Mutating a nanobody against ribosomal protein bL21

The target, large ribosomal subunit protein bL21 from Picosynechococcus sp.: MSYAIIETGGKQVRVEPGRFYDIERLDVDVDGNHTIEKVLLISDDNGVTVGQPYIDGATVEGTVVDQRRAKKVLVYKMLPKKKTRKKRGHRQYFTRFMIDSIKVGGNVVAAKADA

The starting nanobody (VHH): AVQLQASGGGFVQPGGSLRLSCAASGFTFSDYNMGWFRQAPGKEREFVSYIFSGGDLTYYADSVKGRFTISRDNSKNTVYLQMNSLRAEDTATYYCAKATGTVDLKTASGDLYWGQGTQVTVSS

The predicted pose of the binder on its target:
């Protein structure tokens, strides 16, 4: 099974074509395409390619499935001082992102099986 | 000047253990992925193990999985290879390498800076 490890939102995520993942927000409309260039590792039946830090010419192509907002989280105040206030209404956004293909140098290494 | 000094090799009986160390200097160690590779006489150099700069991602050749453990200590500029359950087929010169770009682990090729090797001999 072919996969890649990508870096998004400062986190490392293992991704496989044909699956979707919740990642840090992308500024891309639903059904829009997006290319991830920060690819740390690609593994397939022929071997493992690793970058330093990223694999030159490697991309992970995907499609935005949904733009989602996490439930509200109260952001904690600092230690008590004069008028201490709670910060309210903080929401984390994330993007549900379908992995369409893994490419190196424009060549498809792996793709989802929808065709 | 980049320097990679591997040490800790030697003679060991099958089933024994060795710990290799690779002391690094001349670059910002914590920014670079590191690897161990080996070459037996009459064979091509092959991948053994690889560790990312943060130490949280590691990769192993199938032939050594479960027996070898790569680690690093960024405060000491050192990468280690703990080799357990050694077999005669592990006999080789072991090389520490610094990644300078993209690497193909299966072919042990790509953008690598190679250190000096240390000999490991596993024999009854």
């Amino acid at each position: 099974m072919s996969y890649a490890i990508i870096e998004t939102g400062g986190k490392q995520v293992r991704v496989e074509p044909g699956r979707f993942y919740d990642i840090e927000r992308l500024d891309v409309d639903v059904d829009g395409n997006h290319t991830i260039e920060k690819v740390l590792l690609i593994s397939d039946d022929n071997g493992v390619t690793v970058g330093q830090p990223y694999i030159d010419g490697a991309t992970v192509e995907g499609t935005v499935v949904d733009q989602r907002r996490a439930k509200k989280v109260l952001v904690y105040k600092m230690l008590p001082k004069k008028k201490t206030r709670k910060k309210r209404g903080h929401r984390q956004y994330f993007t549900r992102f379908m992995i369409d293909s893994i490419k190196v140098g424009g060549n498809v290494v792996a793709a989802k099986a929808d065709a | 000047a980049v320097q990679l000094q591997a040490s800790g090799g030697g003679f060991v009986q099958p089933g024994g253990s060795l710990r290799l160390s690779c002391a690094a200097s001349g670059f910002t160690f914590s920014d670079y992925n590191m690897g161990w590779f080996r070459q037996a006489p009459g064979k091509e150099r092959e991948f053994v193990s690889y560790i990312f700069s943060g130490g949280d991602l590691t990769y192993y050749a199938d032939s050594v999985k479960g027996r070898f453990t790569i680690s690093r200590d960024n405060s000491k500029n050192t990468v280690y290879l703990q080799m357990n359950s050694l077999r005669a087929e592990d006999t080789a010169t072991y090389y520490c390498a610094k990644a300078t770009g993209t690497v193909d682990l299966k072919t042990a090729s790509g953008d690598l800076y190679w250190g000096q090797g240390t000999q490991v001999t596993v024999s009854s």

The site combines target strand residues, including Ile5, Glu7, Gln12, Leu40, Leu41 and Gly47 to Val50, with loop residues Asp45, Asn46 and Gly51 to Asp56. Numbering runs sequentially along each chain and follows no antibody scheme.

All structures and outcomes here are computed predictions, not experimental measurements. Every mutation is in the binder. Each mutant is made from and compared with the reference, the best design so far, which is initially the starting nanobody.

1. Problem: How do Asn33His in CDR1 and Thr102Tyr in CDR3 fare together? Solution: The mutant ranks far lower. In the reference, Asn33 hydrogen-bonds to the backbone of target Gly51 and, through its own backbone, to target Gln52, while Thr102 bonds to the backbone of target Asp56. The mutant cannot be placed reliably. The rings may crowd these close polar contacts, though neither mutation can be singled out.

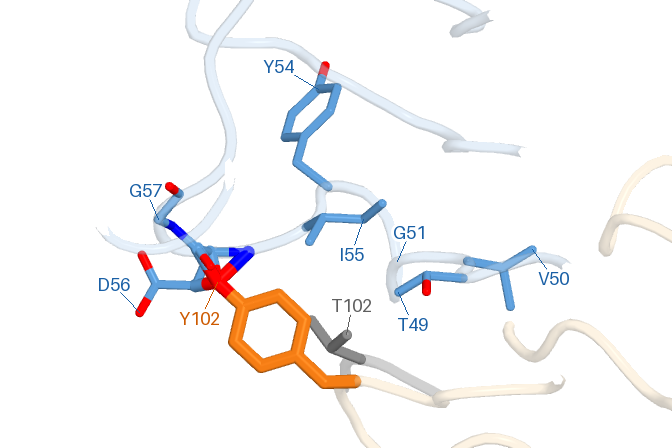
Thr102Tyr near target Val50, Ile55 and Asp56, with the old side chain gray, the new one orange and target residues blue. Here and below, any dashes link polar atoms that lie close in one sampled model; the text follows the consensus of the predictions, so the two can differ.

2. Problem: What does Gly101Arg do in CDR3? Solution: It is predicted to weaken binding. Gly101 only grazes target Val50, Gly51 and Gln52, and arginine leaves the binding geometry uncertain. The loop may need glycine's small size or flexibility.

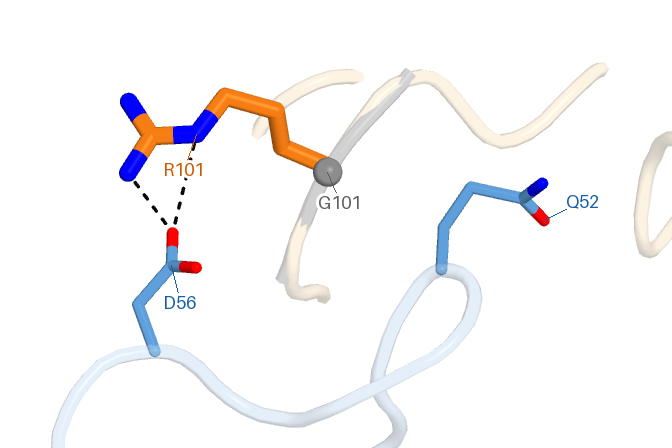
Gly101Arg beside target Gln52 and Asp56.

3. Problem: What follows from Leu105Tyr with Lys106Gln, both in CDR3? Solution: The calculation strongly disfavors the pair. Leu105 makes a backbone-to-backbone hydrogen bond with target Val48 and rests against target Val48 and Val50, while Lys106 lies against target Asn46 and Gly47. No dependable complex emerges for the mutant. Tyrosine may fit the valines poorly, but the lysine change could also contribute.

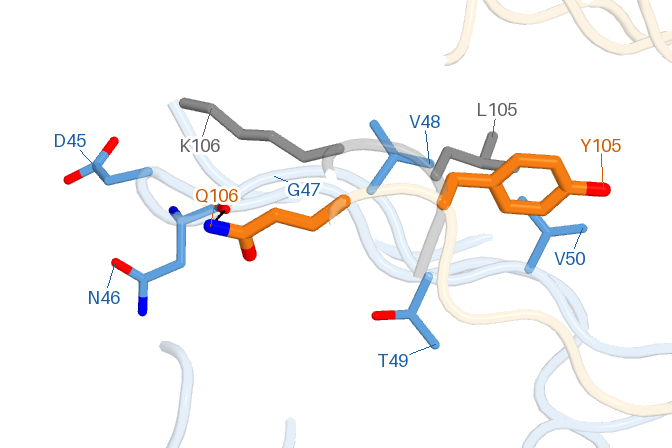
Leu105Tyr and Lys106Gln along target Asp45 to Val50.

4. Problem: How does Tyr50Phe in CDR2 compare? Solution: It ranks higher and becomes the reference. Either ring sits against target Val50, so the contacts alone do not explain the gain. Removing the hydroxyl plausibly suits this nonpolar neighbor, since burying a polar group without a partner is costly.

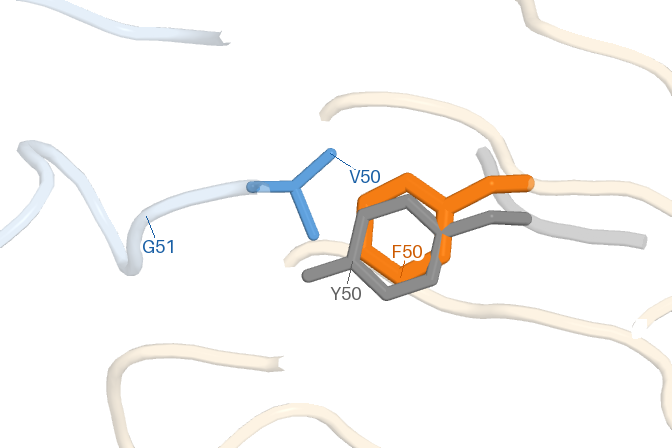
Tyr50Phe next to target Val50 and Gly51.

5. Problem: What is the effect of Asn33Tyr in CDR1 with Asp104Asn in CDR3? Solution: It is computed to be unfavorable. Tyr33 touches target Gly51 and Pro53 and bonds to the latter's backbone, but gives up Asn33's bonds to target Gly51 and Gln52. Residue 104, formerly just brushing target Val48 and Thr49, now bonds to the backbone of target Asn46. Binder Val103 also loses its packing against target Val50. The new contacts apparently fail to repay these losses.

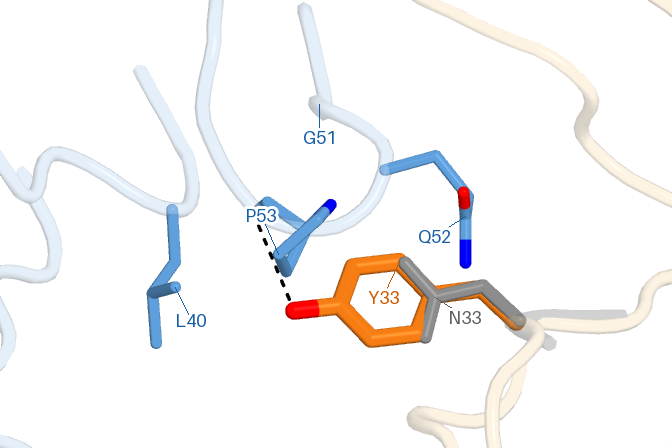
Asn33Tyr among target Leu40, Gly51, Gln52 and Pro53.

6. Problem: Where does Thr100Asp in CDR3 rank? Solution: It ranks lower. Both residues scarcely reach target Gln52, yet binder Ala99 loses its packing against that glutamine, as does binder Val103 against target Val50. The effect seems indirect, perhaps because the added charge shifts the loop.

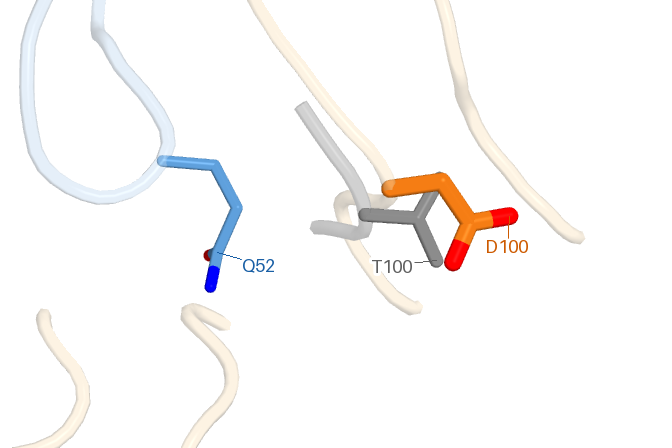
Thr100Asp near target Gln52.

7. Problem: What happens with Phe50Val in CDR2 and Leu105Tyr in CDR3? Solution: Binding is predicted to weaken greatly. Both original side chains lean on target Val50, and the mutant has no trustworthy placement. Valine may leave a gap where the ring sits. Leu105Tyr also appears in mutant 3, which makes it suspect without isolating it.

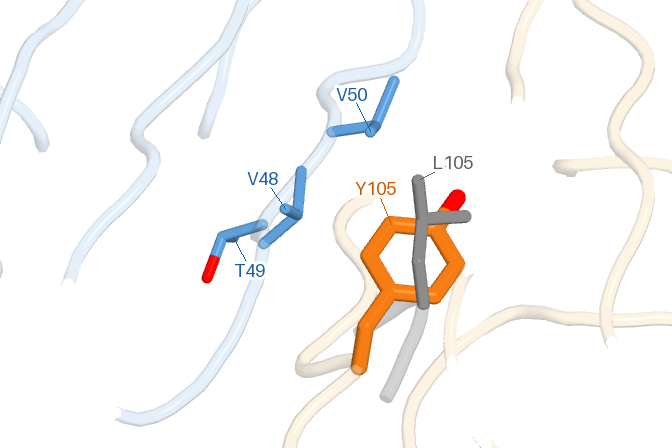
Leu105Tyr beside target Val48, Thr49 and Val50.

8. Problem: How does the CDR2 pair Phe52Arg and Leu57Thr perform? Solution: It is disfavored by the calculation. Binder Phe52 covers target Leu40, Leu41 and Val50; arginine keeps only Leu40 of these and adds a hydrogen bond to target Gln12. Leu57 touches target Ile5, whereas threonine finds no lasting partner. Binder Ala99 and Val103 lose their packing too. The polar gain probably cannot replace so much nonpolar contact.

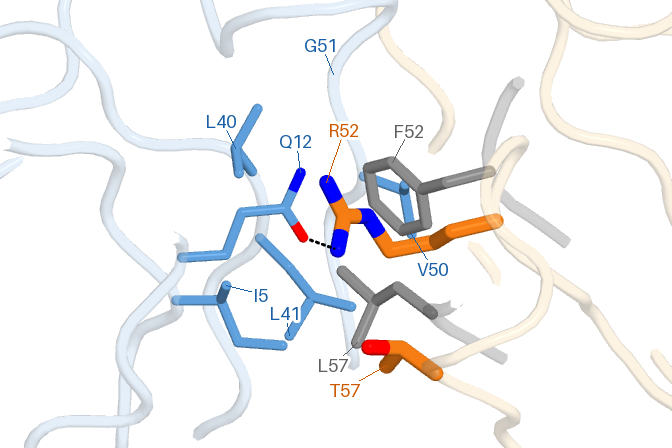
Phe52Arg and Leu57Thr with target Ile5, Gln12, Leu40, Leu41 and Val50.

9. Problem: What does Asn33Tyr do alone? Solution: It is predicted to be very harmful. No reliable complex is found, suggesting that a bulky ring cannot replace the small amide beside target Gly51 and Gln52. Mutant 5 shares this reference and falls less far, so Asp104Asn appears to soften the damage.

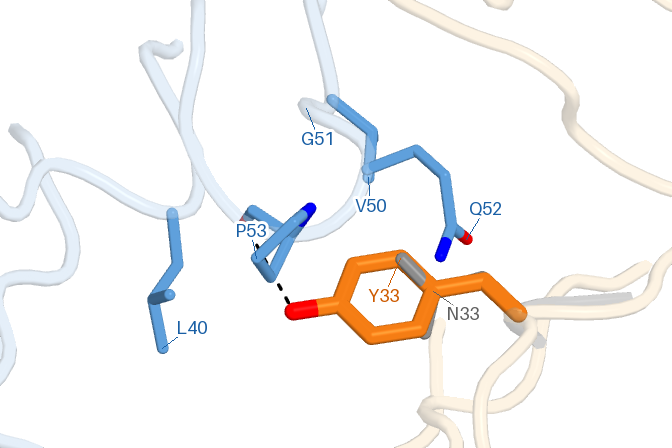
Asn33Tyr near target Leu40 and Val50 to Pro53.

10. Problem: How does Val103Asn in CDR3 fare? Solution: It ranks far lower. Val103 pairs its backbone with that of target Val50 and also nestles against that residue. With asparagine, the binder's position is uncertain. Although the same backbone bond remains chemically possible, a polar amide probably suits this hydrophobic spot poorly.

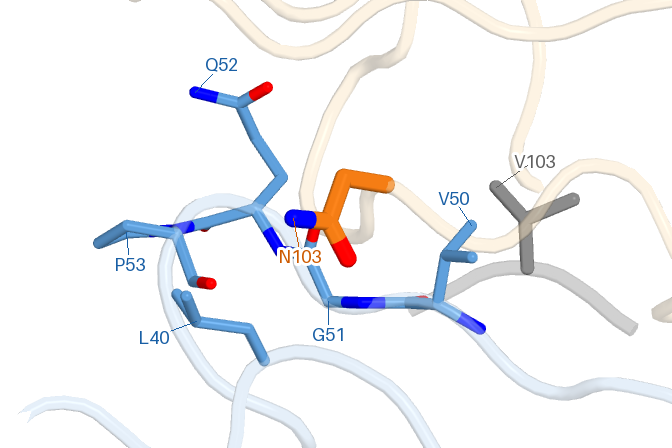
Val103Asn, overlaid on the reference's pose, near target Leu40, Val50 and Gly51.

11. Problem: What comes of Asp31Gln in CDR1 with Thr102Glu in CDR3? Solution: The pair is predicted to weaken binding. Residue 31 keeps its backbone bond to target Gln52, and Glu102 keeps the bond to the backbone of target Asp56 while reaching target Ile55. Binder Asn33 gains a bond to target Gln52, but binder Ala99 and Val103 lose their packing. A new negative charge near target Asp56 may displace CDR3, though the mutations are not separated.

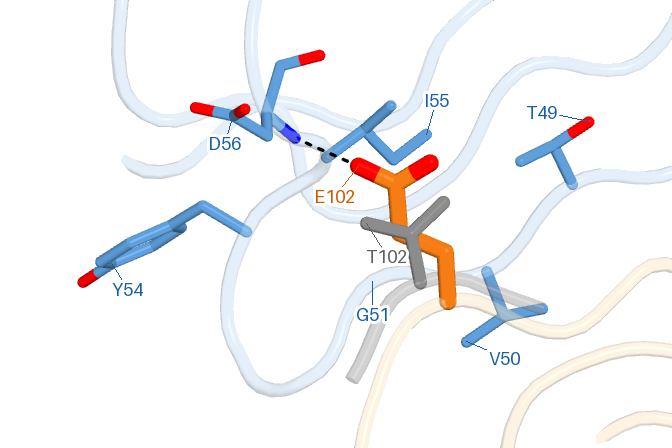
Thr102Glu beside target Tyr54, Ile55 and Asp56.

12. Problem: How do Asn33Met in CDR1 and Lys106Thr in CDR3 compare? Solution: They are computed to be unfavorable. Met33 lies along target Val50 to Gln52 and retains the backbone bond to Gln52, but loses the bond to target Gly51. Residue 106 still touches target Gly47, while its hydrogen bond in this reference moves from the backbone of target Asn46 to that of Val48. Binder Phe52 slips off target Val50. Losing the amide at 33 is one plausible cause.

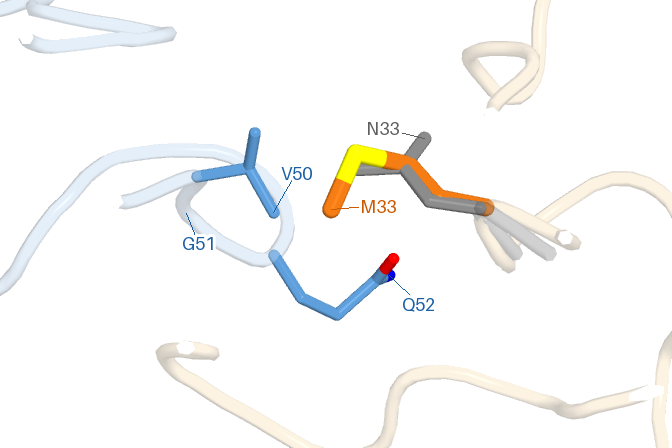
Asn33Met next to target Val50, Gly51 and Gln52.

13. Problem: What is the effect of Leu105Asp in CDR3? Solution: The calculation strongly disfavors it. Leucine's contacts with target Val48 and Val50 give way to an uncertain binding mode. A short, charged carboxylate is probably a poor partner for valines, which offer nothing to replace the water around it.

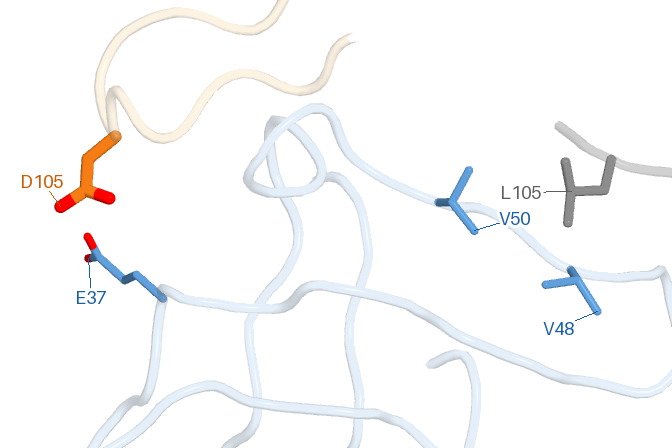
Leu105Asp, overlaid on the reference's pose, with target Glu37, Val48 and Val50.

14. Problem: Where does Asn33Asp in CDR1 with Phe52Arg in CDR2 rank? Solution: It ranks far lower, with no convincing placement. Aspartate lacks the amide hydrogens that Asn33 may donate to target Gly51, and arginine brings charge to target Leu40, Leu41 and Val50. Mutant 8 keeps a defined interface with Arg52, which hints that Asp33 adds damage.

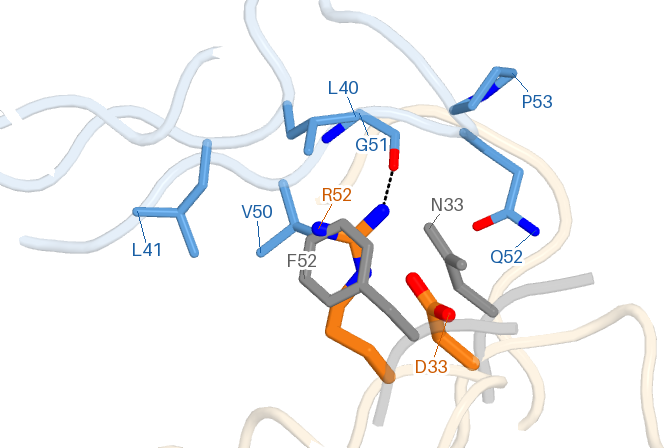
Phe52Arg and Asn33Asp with target Leu40, Leu41 and Val50 to Pro53.

15. Problem: What happens with Asp31Tyr in CDR1 and Gly101Thr in CDR3? Solution: The pair is predicted to be very harmful. Asp31 bonds through its backbone to target Gln52, which Gly101 skims, and the mutant's arrangement is unresolved. A need for glycine would fit mutant 2 as well, but Tyr31 may share the blame.

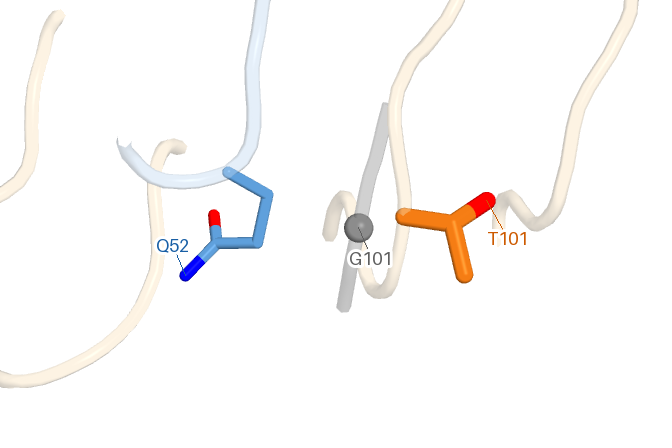
Gly101Thr near target Gln52.

16. Problem: What follows from Gly54Arg in CDR2 with Thr102Asn in CDR3? Solution: The mutant ranks far higher and becomes the reference. Binder Gly54 has no stable contact, whereas Arg54 forms a salt bridge with target Glu7, lies against target Pro53 and Tyr54, and hydrogen-bonds to that tyrosine. Asn102 keeps the bond to the backbone of target Asp56 and adds packing against target Ile55 and Asp56, without the charge of Glu102. Arginine's reach and complementary charge offer a likely explanation, but neither mutation is tested alone.

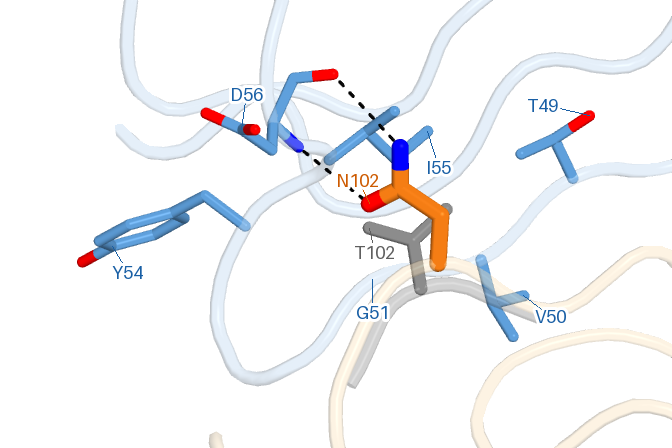
Thr102Asn beside target Tyr54, Ile55 and Asp56.

17. Problem: How do Asn33Leu in CDR1 and Asn102Arg in CDR3 fare? Solution: They are computed to be highly unfavorable. Both asparagines bond to the target backbone, at Gly51 and Asp56 respectively, and the mutant cannot be positioned with confidence. Leucine's side chain cannot hydrogen-bond, and arginine may be too long here; either could be responsible.

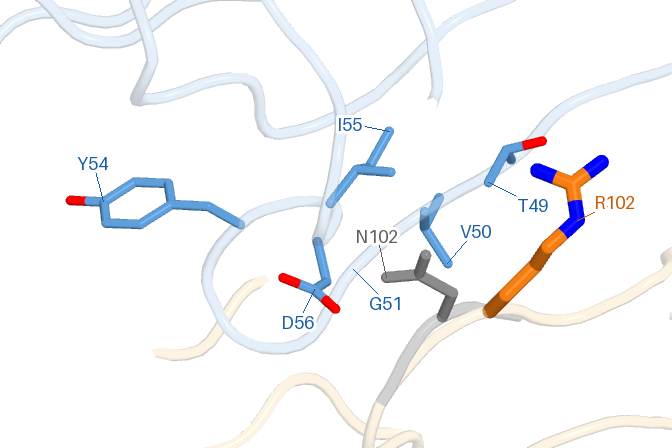
Asn102Arg, overlaid on the reference's pose, near target Tyr54, Ile55 and Asp56.

The best design is mutant 16, which carries Tyr50Phe, Gly54Arg and Thr102Asn. It ranks far above the start, and its interface is predicted with confidence.

Its sequence: AVQLQASGGGFVQPGGSLRLSCAASGFTFSDYNMGWFRQAPGKEREFVSFIFSRGDLTYYADSVKGRFTISRDNSKNTVYLQMNSLRAEDTATYYCAKATGNVDLKTASGDLYWGQGTQVTVSS

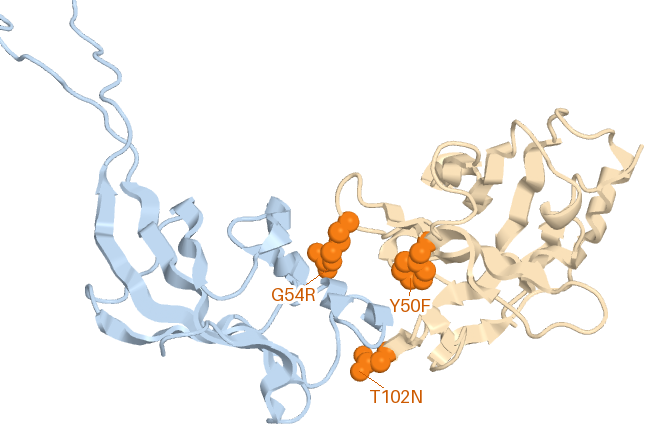
The whole final complex, with the target pale blue, the binder pale orange and the side chains that differ from the start as orange spheres.

The predictions favor a binder that covers target Leu40, Leu41, Val48 and Val50 with hydrophobic side chains. Binder Phe50, Phe52 and the untested Tyr59 supply rings, while the aliphatic Val103 and Leu105 both pack there and pair with the target backbone. Along the target's Gly51 to Asp56 loop, the predictions favor a small amide at binder position 33 and glycine at 101. They also favor the combination of a neutral Asn102 with a long, positive Arg54 that reaches target Glu7.

The calculation argues against polar or charged replacements at binder positions 103 and 105, tyrosine at 33, aspartate at 100 and arginine at 101. Arginine at 52, tyrosine at 105 and bulky or charged residues at 102 also look unpromising, although that evidence comes only from double mutants. New contacts are favored when the existing backbone bonds and the packing around target Val50 stay intact.